Side-chain replacements in an antibody Fv against 6-carboxy-5,6,7,8-tetrahydropterin synthase

The binder covers a mostly helical surface of 6-carboxy-5,6,7,8-tetrahydropterin synthase, together with a short stretch of loop. Aromatic side chains and a proline lie there among acidic and basic residues.

Target sequence: MFRITKEFHFSASHQLKDLPADHQCARLHGHNYIVEVELAGEELNEHGFVRDYHELAPLKRYIDDSFDHRHLNDVLGHDMVTAERLAKHFYDWCKERLPETSAVRVSETAKTWAEYRPAVQP

Starting Fv: VH: QVQLVQSGAEVKKPGASVKVSCKAFGYISLLGKSHWVRQAPGQGLEWVGWIKLYDGDTNYAQKFQGRVTMTRDTSISTAYMELSRLRSDDTAVYYCARDDIRWFYLDIWGQGTMVTVSS VL: DIQMTQSPSSVSASVGDRVTIACRASESIGIELNWYQQRPGKAPQLLIYAAKKLHSGVPSRFSGSGSGTDFTLTINSLQPEDFATYYCQQDFSSPYTFGGGTKLEIK

Predicted complex (target, then binder):
Amino acid sequence: MFRITKEFHFSASHQLKDLPADHQCARLHGHNYIVEVELAGEELNEHGFVRDYHELAPLKRYIDDSFDHRHLNDVLGHDMVTAERLAKHFYDWCKERLPETSAVRVSETAKTWAEYRPAVQP
Amino acid sequence: QVQLVQSGAEVKKPGASVKVSCKAFGYISLLGKSHWVRQAPGQGLEWVGWIKLYDGDTNYAQKFQGRVTMTRDTSISTAYMELSRLRSDDTAVYYCARDDIRWFYLDIWGQGTMVTVSS
Amino acid sequence: DIQMTQSPSSVSASVGDRVTIACRASESIGIELNWYQQRPGKAPQLLIYAAKKLHSGVPSRFSGSGSGTDFTLTINSLQPEDFATYYCQQDFSSPYTFGGGTKLEIK
């Protein structure tokens, strides 16, 4: 099993809307997110790669266009945009394009990570 | 549901500028981009560029760099494309189109604006 | 820039025929390939995205295949409304170039 990873970075705000409106402004805050995409395969292509890293360029575009310097509640249409939900979101996005996608990890602080890895592999 | 309506046909002299508008009706997200694609008579489609509706950031095909300016006014749901220093080979139908933020395809197109540059 | 080459440039066919249109990218674009239909005097309409996914409302007689550099649009059992020009487009990287088009004409 060969495995490769690539990191992507963006800055965004979010708000976890668990409480009444009197907490709304105090809970709006931002993070420097790190998104790590893992691709895995049993075989290498004709150039010796699982996948050429430049083929992840559409993900960088998606992040730059829709996530960077944005408010994530609006981007995802969700009141509770957690690192776990972002990891799942980016996993699903990548898997549709890159069958070798095995996991996505998201960090808000560089020290804490949320990972989405499907329980059942093909 | 979402409809893009473009400004009317224009006739210009070489060296002039043209500004085409594209107004959206119905639901519209600021997360997407407004693309511009042109088609010379009897020819294929040529991508000109895009503008992000959220922040106004732009990306132009190299061929148009320095001659094209894209802007938007989110308060009236309108994107603009201005092409300067017109020449006869700029004669084309200019389409605006909105992309899908997830898949990037162009699924909502305006009706097109004919720009004629006559010498 | 990524060059998109379509073939053939035109094809004549009859109602009921099966037609295949090819599109080749000058470098790998994964699955980031769209197909559009343009009827005379009309704006293009999306048929297929992500190489093989049918856009909402597109008849099942249309199909797409391929990945990497070589892609195909197939139309099974042509109908009168299918006589139009077809364009491929890559959305992998800027500029988001189109193929030269394939004009499908009634025989």
């Amino acid at each position: 099993m060969f495995r490769i990873t690539k990191e992507f970075h963006f800055s965004a705000s979010h708000q976890l809307k668990d409480l009444p409106a009197d907490h709304q402004c105090a809970r709006l805050h931002g993070h420097n997110y790190i998104v790590e995409v893992e691709l895995a395969g049993e075989e290498l292509n004709e150039h010796g790669f699982v996948r050429d890293y430049h083929e992840l360029a559409p993900l960088k575009r998606y992040i730059d266009d829709s996530f960077d310097h944005r408010h994530l509640n609006d981007v995802l249409g969700h009141d509770m945009v957690t690192a776990e939900r972002l990891a799942k979101h980016f996993y699903d996005w990548c898997k549709e394009r890159l069958p070798e996608t095995s996991a996505v990890r998201v960090s808000e602080t560089a020290k804490t990570w949320a990972e989405y890895r499907p329980a059942v592999q093909p | 549901q979402v409809q893009l309506v473009q400004s009317g046909a224009e006739v210009k002299k070489p060296g002039a500028s043209v500004k085409v508008s594209c107004k959206a009706f119905g639901y519209i997200s600021l997360l997407g981009k407004s693309h511009w694609v042109r088609q010379a008579p009897g020819q294929g489609l040529e991508w000109v560029g895009w503008i992000k509706l959220y922040d106004g950031d732009t990306n132009y095909a190299q061929k148009f760099q320095g001659r094209v300016t894209m802007t938007r006014d989110t308060s009236i749901s309108t994107a603009y494309m201005e092409l300067s220093r017109l020449r006869s080979d700029d004669t084309a139908v200019y389409y605006c189109a909105r992309d899908d933020i997830r898949w990037f395809y162009l699924d909502i197109w305006g009706q097109g604006t004919m720009v004629t540059v006559s010498s | 820039d990524i060059q998109m080459t379509q073939s053939p440039s035109s094809v004549s066919a009859s109602v009921g025929d099966r037609v295949t249109i090819a599109c080749r990218a000058s470098e790998s674009i994964g699955i980031e390939l769209n197909w559009y239909q343009q009827r005379p005097g009309k704006a293009p309409q999306l048929l297929i995205y992500a190489a093989k996914k049918l856009h909402s409302g597109v008849p099942s007689r249309f199909s797409g295949s391929g990945s990497g550099t070589d892609f195909t649009l197939t139309i099974n059992s042509l109908q009168p409304e299918d006589f139009a020009t077809y364009y491929c487009q890559q959305d992998f990287s800027s500029p988001y170039t189109f193929g030269g088009g394939t004009k499908l004409e009634i025989k």

Every structure and outcome here comes from prediction, not from measurement. Binder residues are labelled heavy or light, and numbering runs sequentially along each chain rather than following an antibody scheme. Each variant is made from the current lead, the best design so far. At first this is the starting Fv, which cannot be placed on the target with confidence.

Variant 1. Heavy Lys33 to Asn exchanges a long, positive side chain in CDR-H1 for a short amide. The lysine has no assignable partners in the starting model. With this replacement, predicted affinity for the target falls. The variant has no reliable placement either, so contacts cannot explain the loss, and the lysine stays.

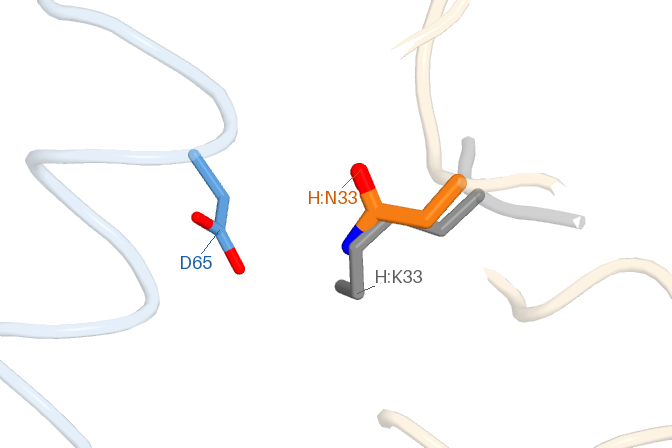
Heavy Lys33 to Asn is shown with target Asp65, with the old side chain gray, the new one orange and target residues blue, as in all close-ups. Throughout, dashed lines are the polar contacts of just the one model drawn; a bond that most other predictions lack is treated as absent in the text.

Variant 2. Light Phe92 to His puts a smaller, more polar ring in CDR-L3, where the phenylalanine's contacts are uncertain. The modelled interaction loses strength against the current lead. The binding mode remains unresolved, so a need for hydrophobic surface here is only a guess.

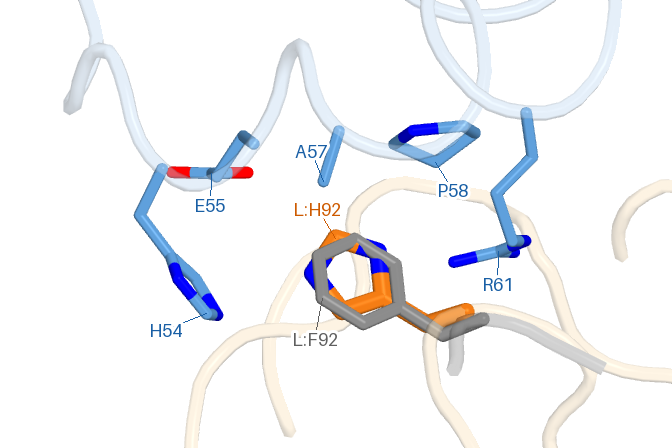
Light Phe92 to His is shown with target His54, Glu55, Ala57, Pro58 and Arg61.

Variant 3. Heavy Lys52 to Met removes a charge from CDR-H2 while keeping a long, flexible chain. What the lysine touches is undetermined. Edited this way, the binder is predicted to bind less strongly. No dependable contacts emerge, although the similar shapes of the two residues suggest that the charge matters.

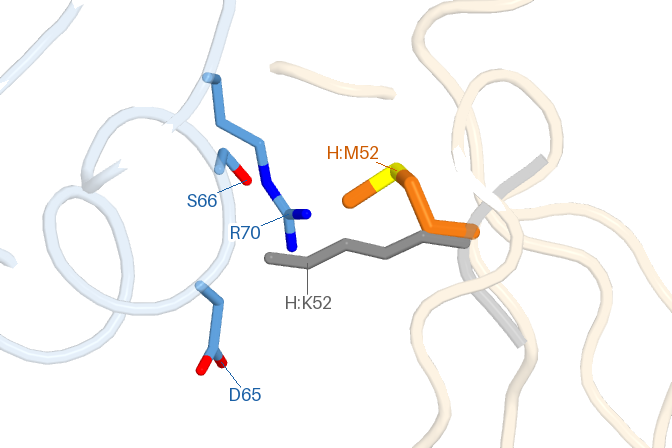
Heavy Lys52 to Met is shown with target Asp65, Ser66 and Arg70, with the old binder laid onto the new pose.

Variant 4. Heavy Lys52 to Tyr replaces the same lysine with an aromatic ring able to form hydrogen bonds. The binder shows a computed loss in affinity relative to the current lead. Its placement is again uncertain, but both neutral replacements fit the idea that this position prefers a positive charge.

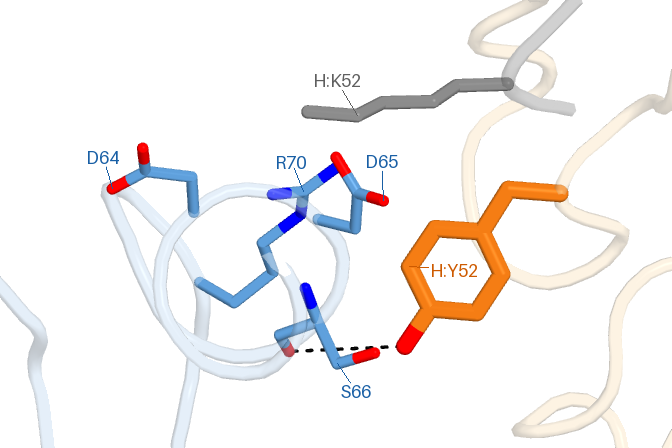
Heavy Lys52 to Tyr is shown with target Asp64, Asp65, Ser66 and Arg70.

Variant 5. Heavy Ile101 to Tyr enlarges a branched, aliphatic residue in CDR-H3 whose neighbours on the target are unknown. When the tyrosine goes in, predicted affinity falls. The ring may be too bulky, but the model is too uncertain to show this.

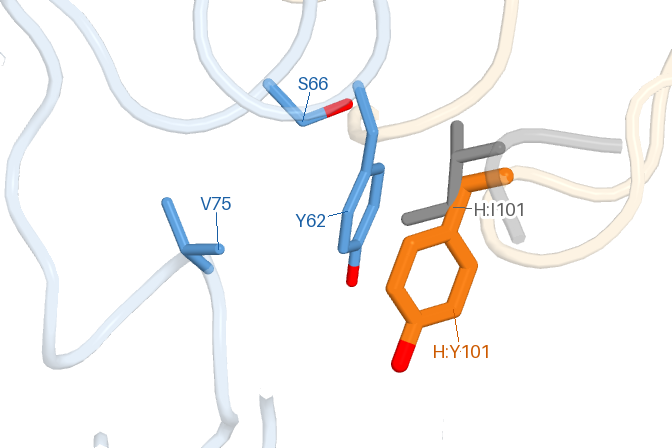
Heavy Ile101 to Tyr is shown with target Tyr62, Ser66 and Val75.

Variant 6. Heavy Arg102 to Leu trades a charged CDR-H3 residue, also without defined partners, for a smaller hydrophobic one. The predicted interaction is weaker than that of the current lead. No trustworthy structure is available to explain why, and the starting Fv remains the lead.

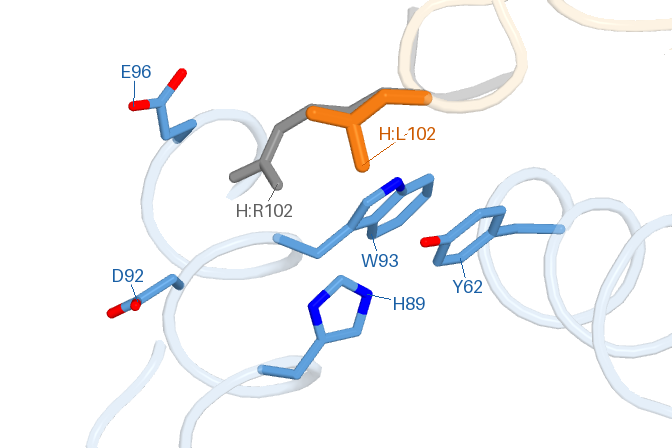
Heavy Arg102 to Leu is shown with target Tyr62, His89, Asp92, Trp93 and Glu96.

Variant 7. Light Glu32 to Tyr swaps an acid in CDR-L1 for a neutral aromatic residue. The glutamate's contacts cannot be assigned. With this replacement, the binder is expected to bind more strongly. The complex now takes a defined arrangement, with light Tyr32 resting against target Pro58. Aromatic faces pair well with proline rings, and probably suit this spot better than a carboxylate that is costly to remove from water. This variant becomes the current lead.

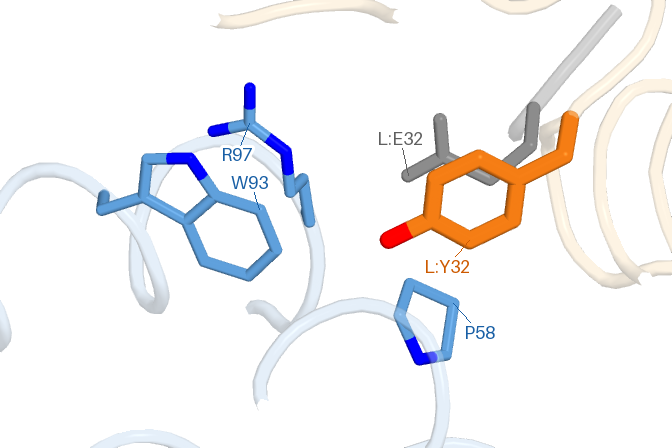
Light Glu32 to Tyr is shown with target Pro58, Trp93 and Arg97.

Variant 8. Heavy Arg102 to Tyr changes a residue that, in the current lead, forms a salt bridge with target Glu96. The arginine's backbone hydrogen-bonds to target Arg97, and the two positive charges lie close together. After the replacement, the binder shows a large gain in predicted affinity. The tyrosine lies against target Tyr62, Trp93 and Glu96 and hydrogen-bonds to Glu96, while its backbone bonds to Trp93 and Arg97. It likely adds aromatic packing and relieves charge repulsion while preserving a polar link to the glutamate. The current lead now carries both new tyrosines.

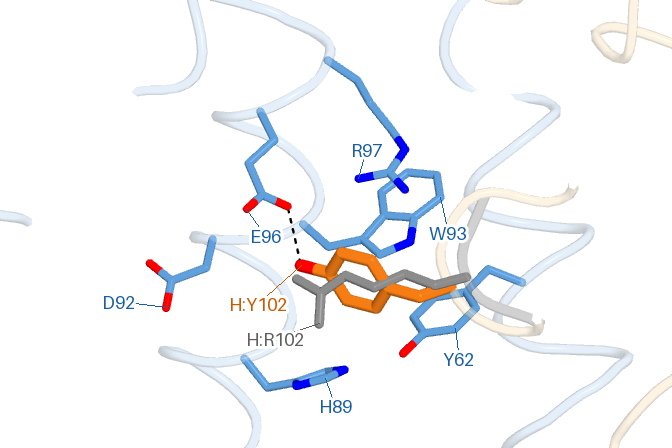
Heavy Arg102 to Tyr is shown with target Tyr62, His89, Asp92, Trp93, Glu96 and Arg97.

Variant 9. Heavy Tyr54 to Glu puts an acid in CDR-H2, where the tyrosine leans on Arg70 in the target's loop. Predicted affinity holds about level. The glutamate forms a salt bridge with that arginine, and heavy Lys52 gains a hydrogen bond to the backbone of target Asp65. These polar contacts seem only to repay the lost ring packing, and the replacement is not carried forward.

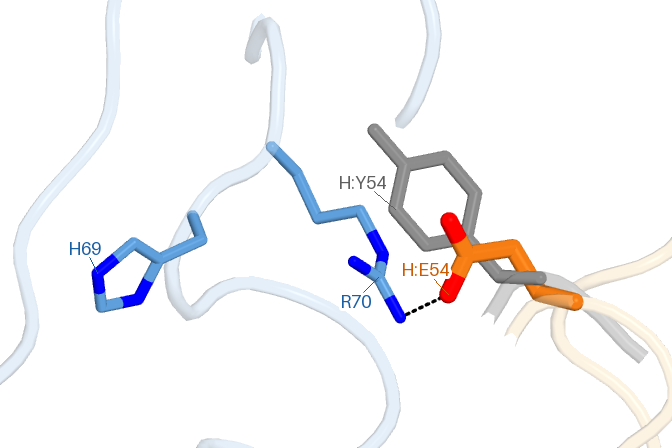
Heavy Tyr54 to Glu is shown with target His69 and Arg70.

Variant 10. Light Asp91 to Thr removes a charge from a CDR-L3 residue whose backbone hydrogen-bonds to target Arg61. The modelled interaction loses strength against the current lead. The backbone bond survives, but heavy Phe104 gives up target Tyr62 and picks up Pro58. The aspartate may help position the neighbouring CDR-H3, or attract the target arginine from a distance, and it is retained.

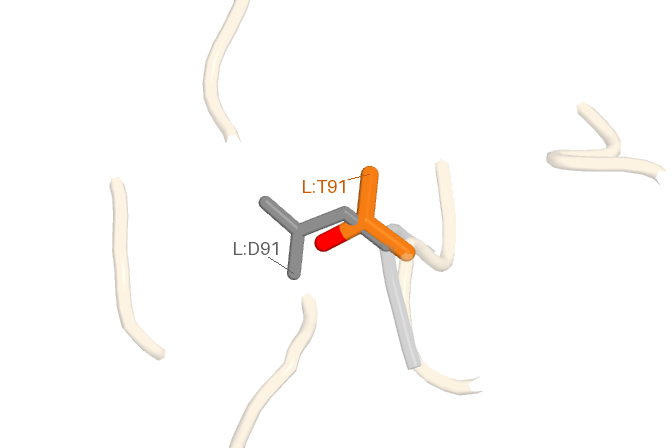
Light Asp91 to Thr is shown with no target residue near enough to be drawn.

Variant 11. Light Phe92 to Ile substitutes a branched chain for the ring that covers target Glu55 and Pro58. The edited binder is predicted to bind less strongly. Isoleucine touches the same residues, light Ser28 gains hydrogen bonds to target His54 and Glu55, and heavy Phe104 reaches target Pro58. These contacts do not explain the loss. Taken with the histidine variant, the result suggests a preference for a side chain that is both flat and nonpolar, and phenylalanine stays.

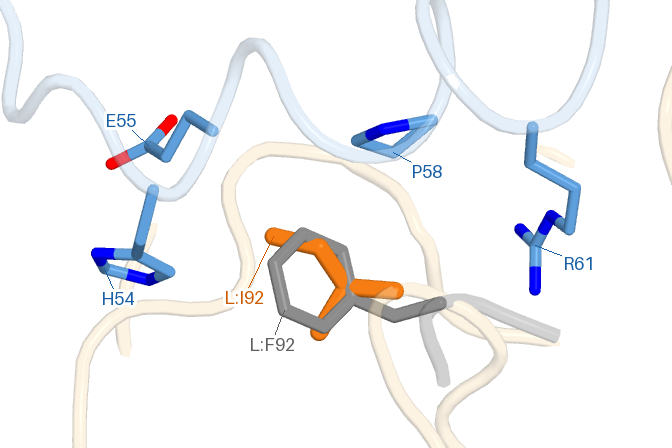
Light Phe92 to Ile is shown with target His54, Glu55, Pro58 and Arg61.

Variant 12. Heavy Tyr102 to Phe removes the hydroxyl from the residue that sits against target Tyr62, Trp93 and Glu96 and hydrogen-bonds to the last of these. The binder shows a large loss in computed affinity relative to the current lead. Aromatic packing and the backbone bonds persist, but all contact with target Glu96 disappears. Because only the hydroxyl differs, its bond to the glutamate is probably a major part of what tyrosine contributes.

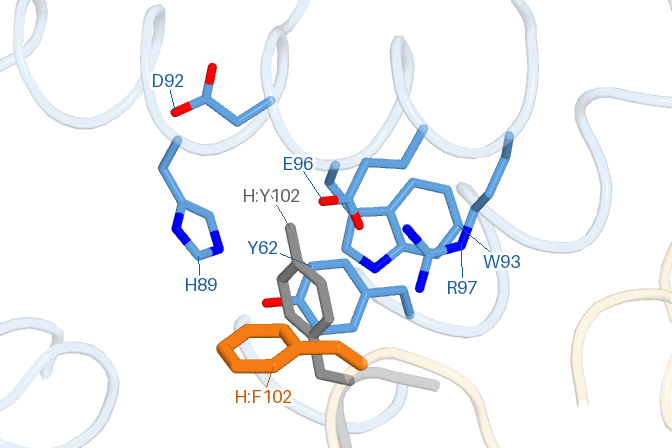
Heavy Tyr102 to Phe is shown with target Tyr62, His89, Asp92, Trp93, Glu96 and Arg97.

Variant 13. Heavy Phe104 to Val shortens a CDR-H3 side chain that contacts target Arg61, Tyr62 and Trp93. With valine in place, predicted affinity falls steeply. The new residue makes no lasting contact with the target. Heavy Tyr102 leaves target Tyr62 for His89 and a bond to the Trp93 backbone, and light Tyr96 no longer packs against target Arg61. Valine appears too short to fill the space, which may unsettle its neighbours. The current lead is unchanged.

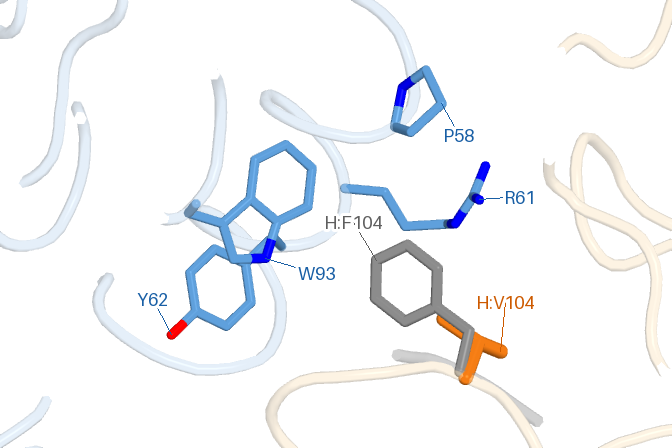
Heavy Phe104 to Val is shown with target Pro58, Arg61, Tyr62 and Trp93.

Variant 14. Heavy Tyr102 to His places a smaller polar ring where tyrosine spans target Tyr62, Trp93 and Glu96. The predicted interaction weakens against the current lead. Histidine keeps the Tyr62 packing and the backbone bond to target Arg97, but loses Trp93 and Glu96, probably for lack of reach. Elsewhere, light Lys53 forms a salt bridge with target Glu96, heavy Lys33 packs against target Asp65, and heavy Lys52 bonds to the backbone of target Asp64. These additions may be why the loss is milder than with phenylalanine.

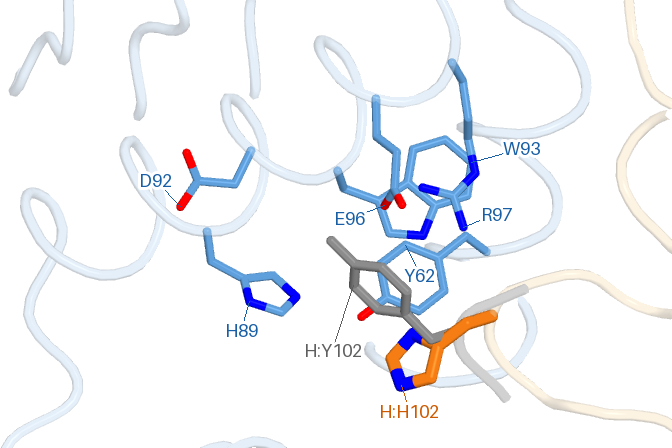
Heavy Tyr102 to His is shown with target Tyr62, His89, Asp92, Trp93, Glu96 and Arg97.

Variant 15. Heavy Ile101 to Val trims a carbon from a side chain that only grazes target Tyr62 and Ser66. The binder is expected to bind about as strongly as before. Valine brushes the same residues, so the extra carbon seems to contribute little. The current lead keeps isoleucine.

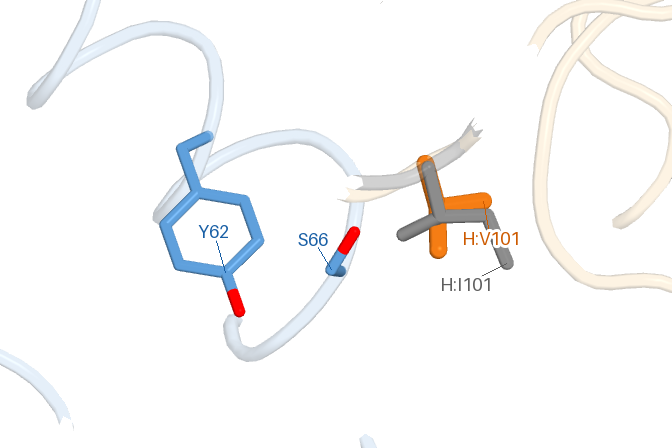
Heavy Ile101 to Val is shown with target Tyr62 and Ser66.

Variant 16. Light Tyr32 to Phe removes the hydroxyl from a ring that now lies against target Pro58 and Arg97. Predicted affinity is roughly on a par with the current lead. Phenylalanine keeps both contacts and adds target Trp93, while heavy Tyr102 trades target Tyr62 for His89 and a bond to the Trp93 backbone. The ring, rather than the hydroxyl, probably does the work at light position 32. The replacement is not adopted.

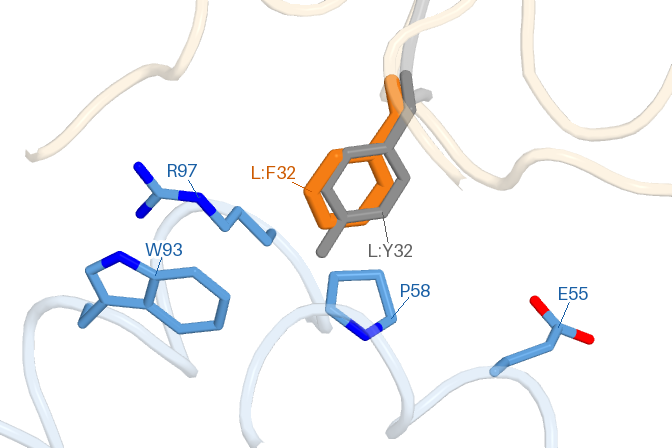
Light Tyr32 to Phe is shown with target Glu55, Pro58, Trp93 and Arg97.

The best design overall is variant 8, which combines light Glu32 to Tyr with heavy Arg102 to Tyr. Its predicted binding is far better than that of the starting Fv, and its interface is modelled with moderate confidence.

Final Fv: VH: QVQLVQSGAEVKKPGASVKVSCKAFGYISLLGKSHWVRQAPGQGLEWVGWIKLYDGDTNYAQKFQGRVTMTRDTSISTAYMELSRLRSDDTAVYYCARDDIYWFYLDIWGQGTMVTVSS VL: DIQMTQSPSSVSASVGDRVTIACRASESIGIYLNWYQQRPGKAPQLLIYAAKKLHSGVPSRFSGSGSGTDFTLTINSLQPEDFATYYCQQDFSSPYTFGGGTKLEIK

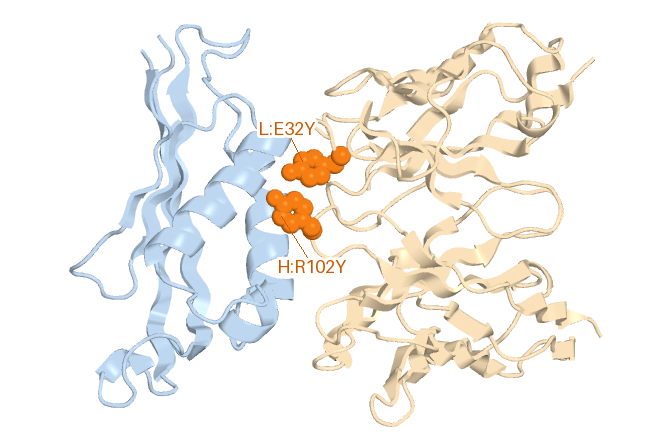
The whole final complex is shown with the target pale blue, the binder pale orange and the side chains that differ from the start as orange spheres.

The predictions favor a binder that lays aromatic rings across the helical patch formed by target Pro58, Arg61, Tyr62 and Trp93. CDR-H3 holds the most sensitive positions. Heavy 102 does best as tyrosine, whose ring meets the target's aromatics while its hydroxyl reaches target Glu96. Heavy 104 appears to need the bulk of phenylalanine. Between them, heavy Trp103 lies against target Glu96 and Arg97, though its contribution is untested. Around target Pro58, the models prefer tyrosine or phenylalanine at light 32 and phenylalanine at light 92.

Outside this core, the predictions favor keeping light Asp91, as well as heavy Lys33 and Lys52, which both form salt bridges with target Asp65 in the final model. Heavy 54 can meet target Arg70 with either tyrosine or glutamate, and heavy 101 accepts isoleucine or valine, although tyrosine fares worse there in the starting Fv. The choices to avoid are an acid at light 32, a positive charge at heavy 102 beside target Arg97 and, above all, removing the hydroxyl from heavy Tyr102 or the ring from heavy Phe104.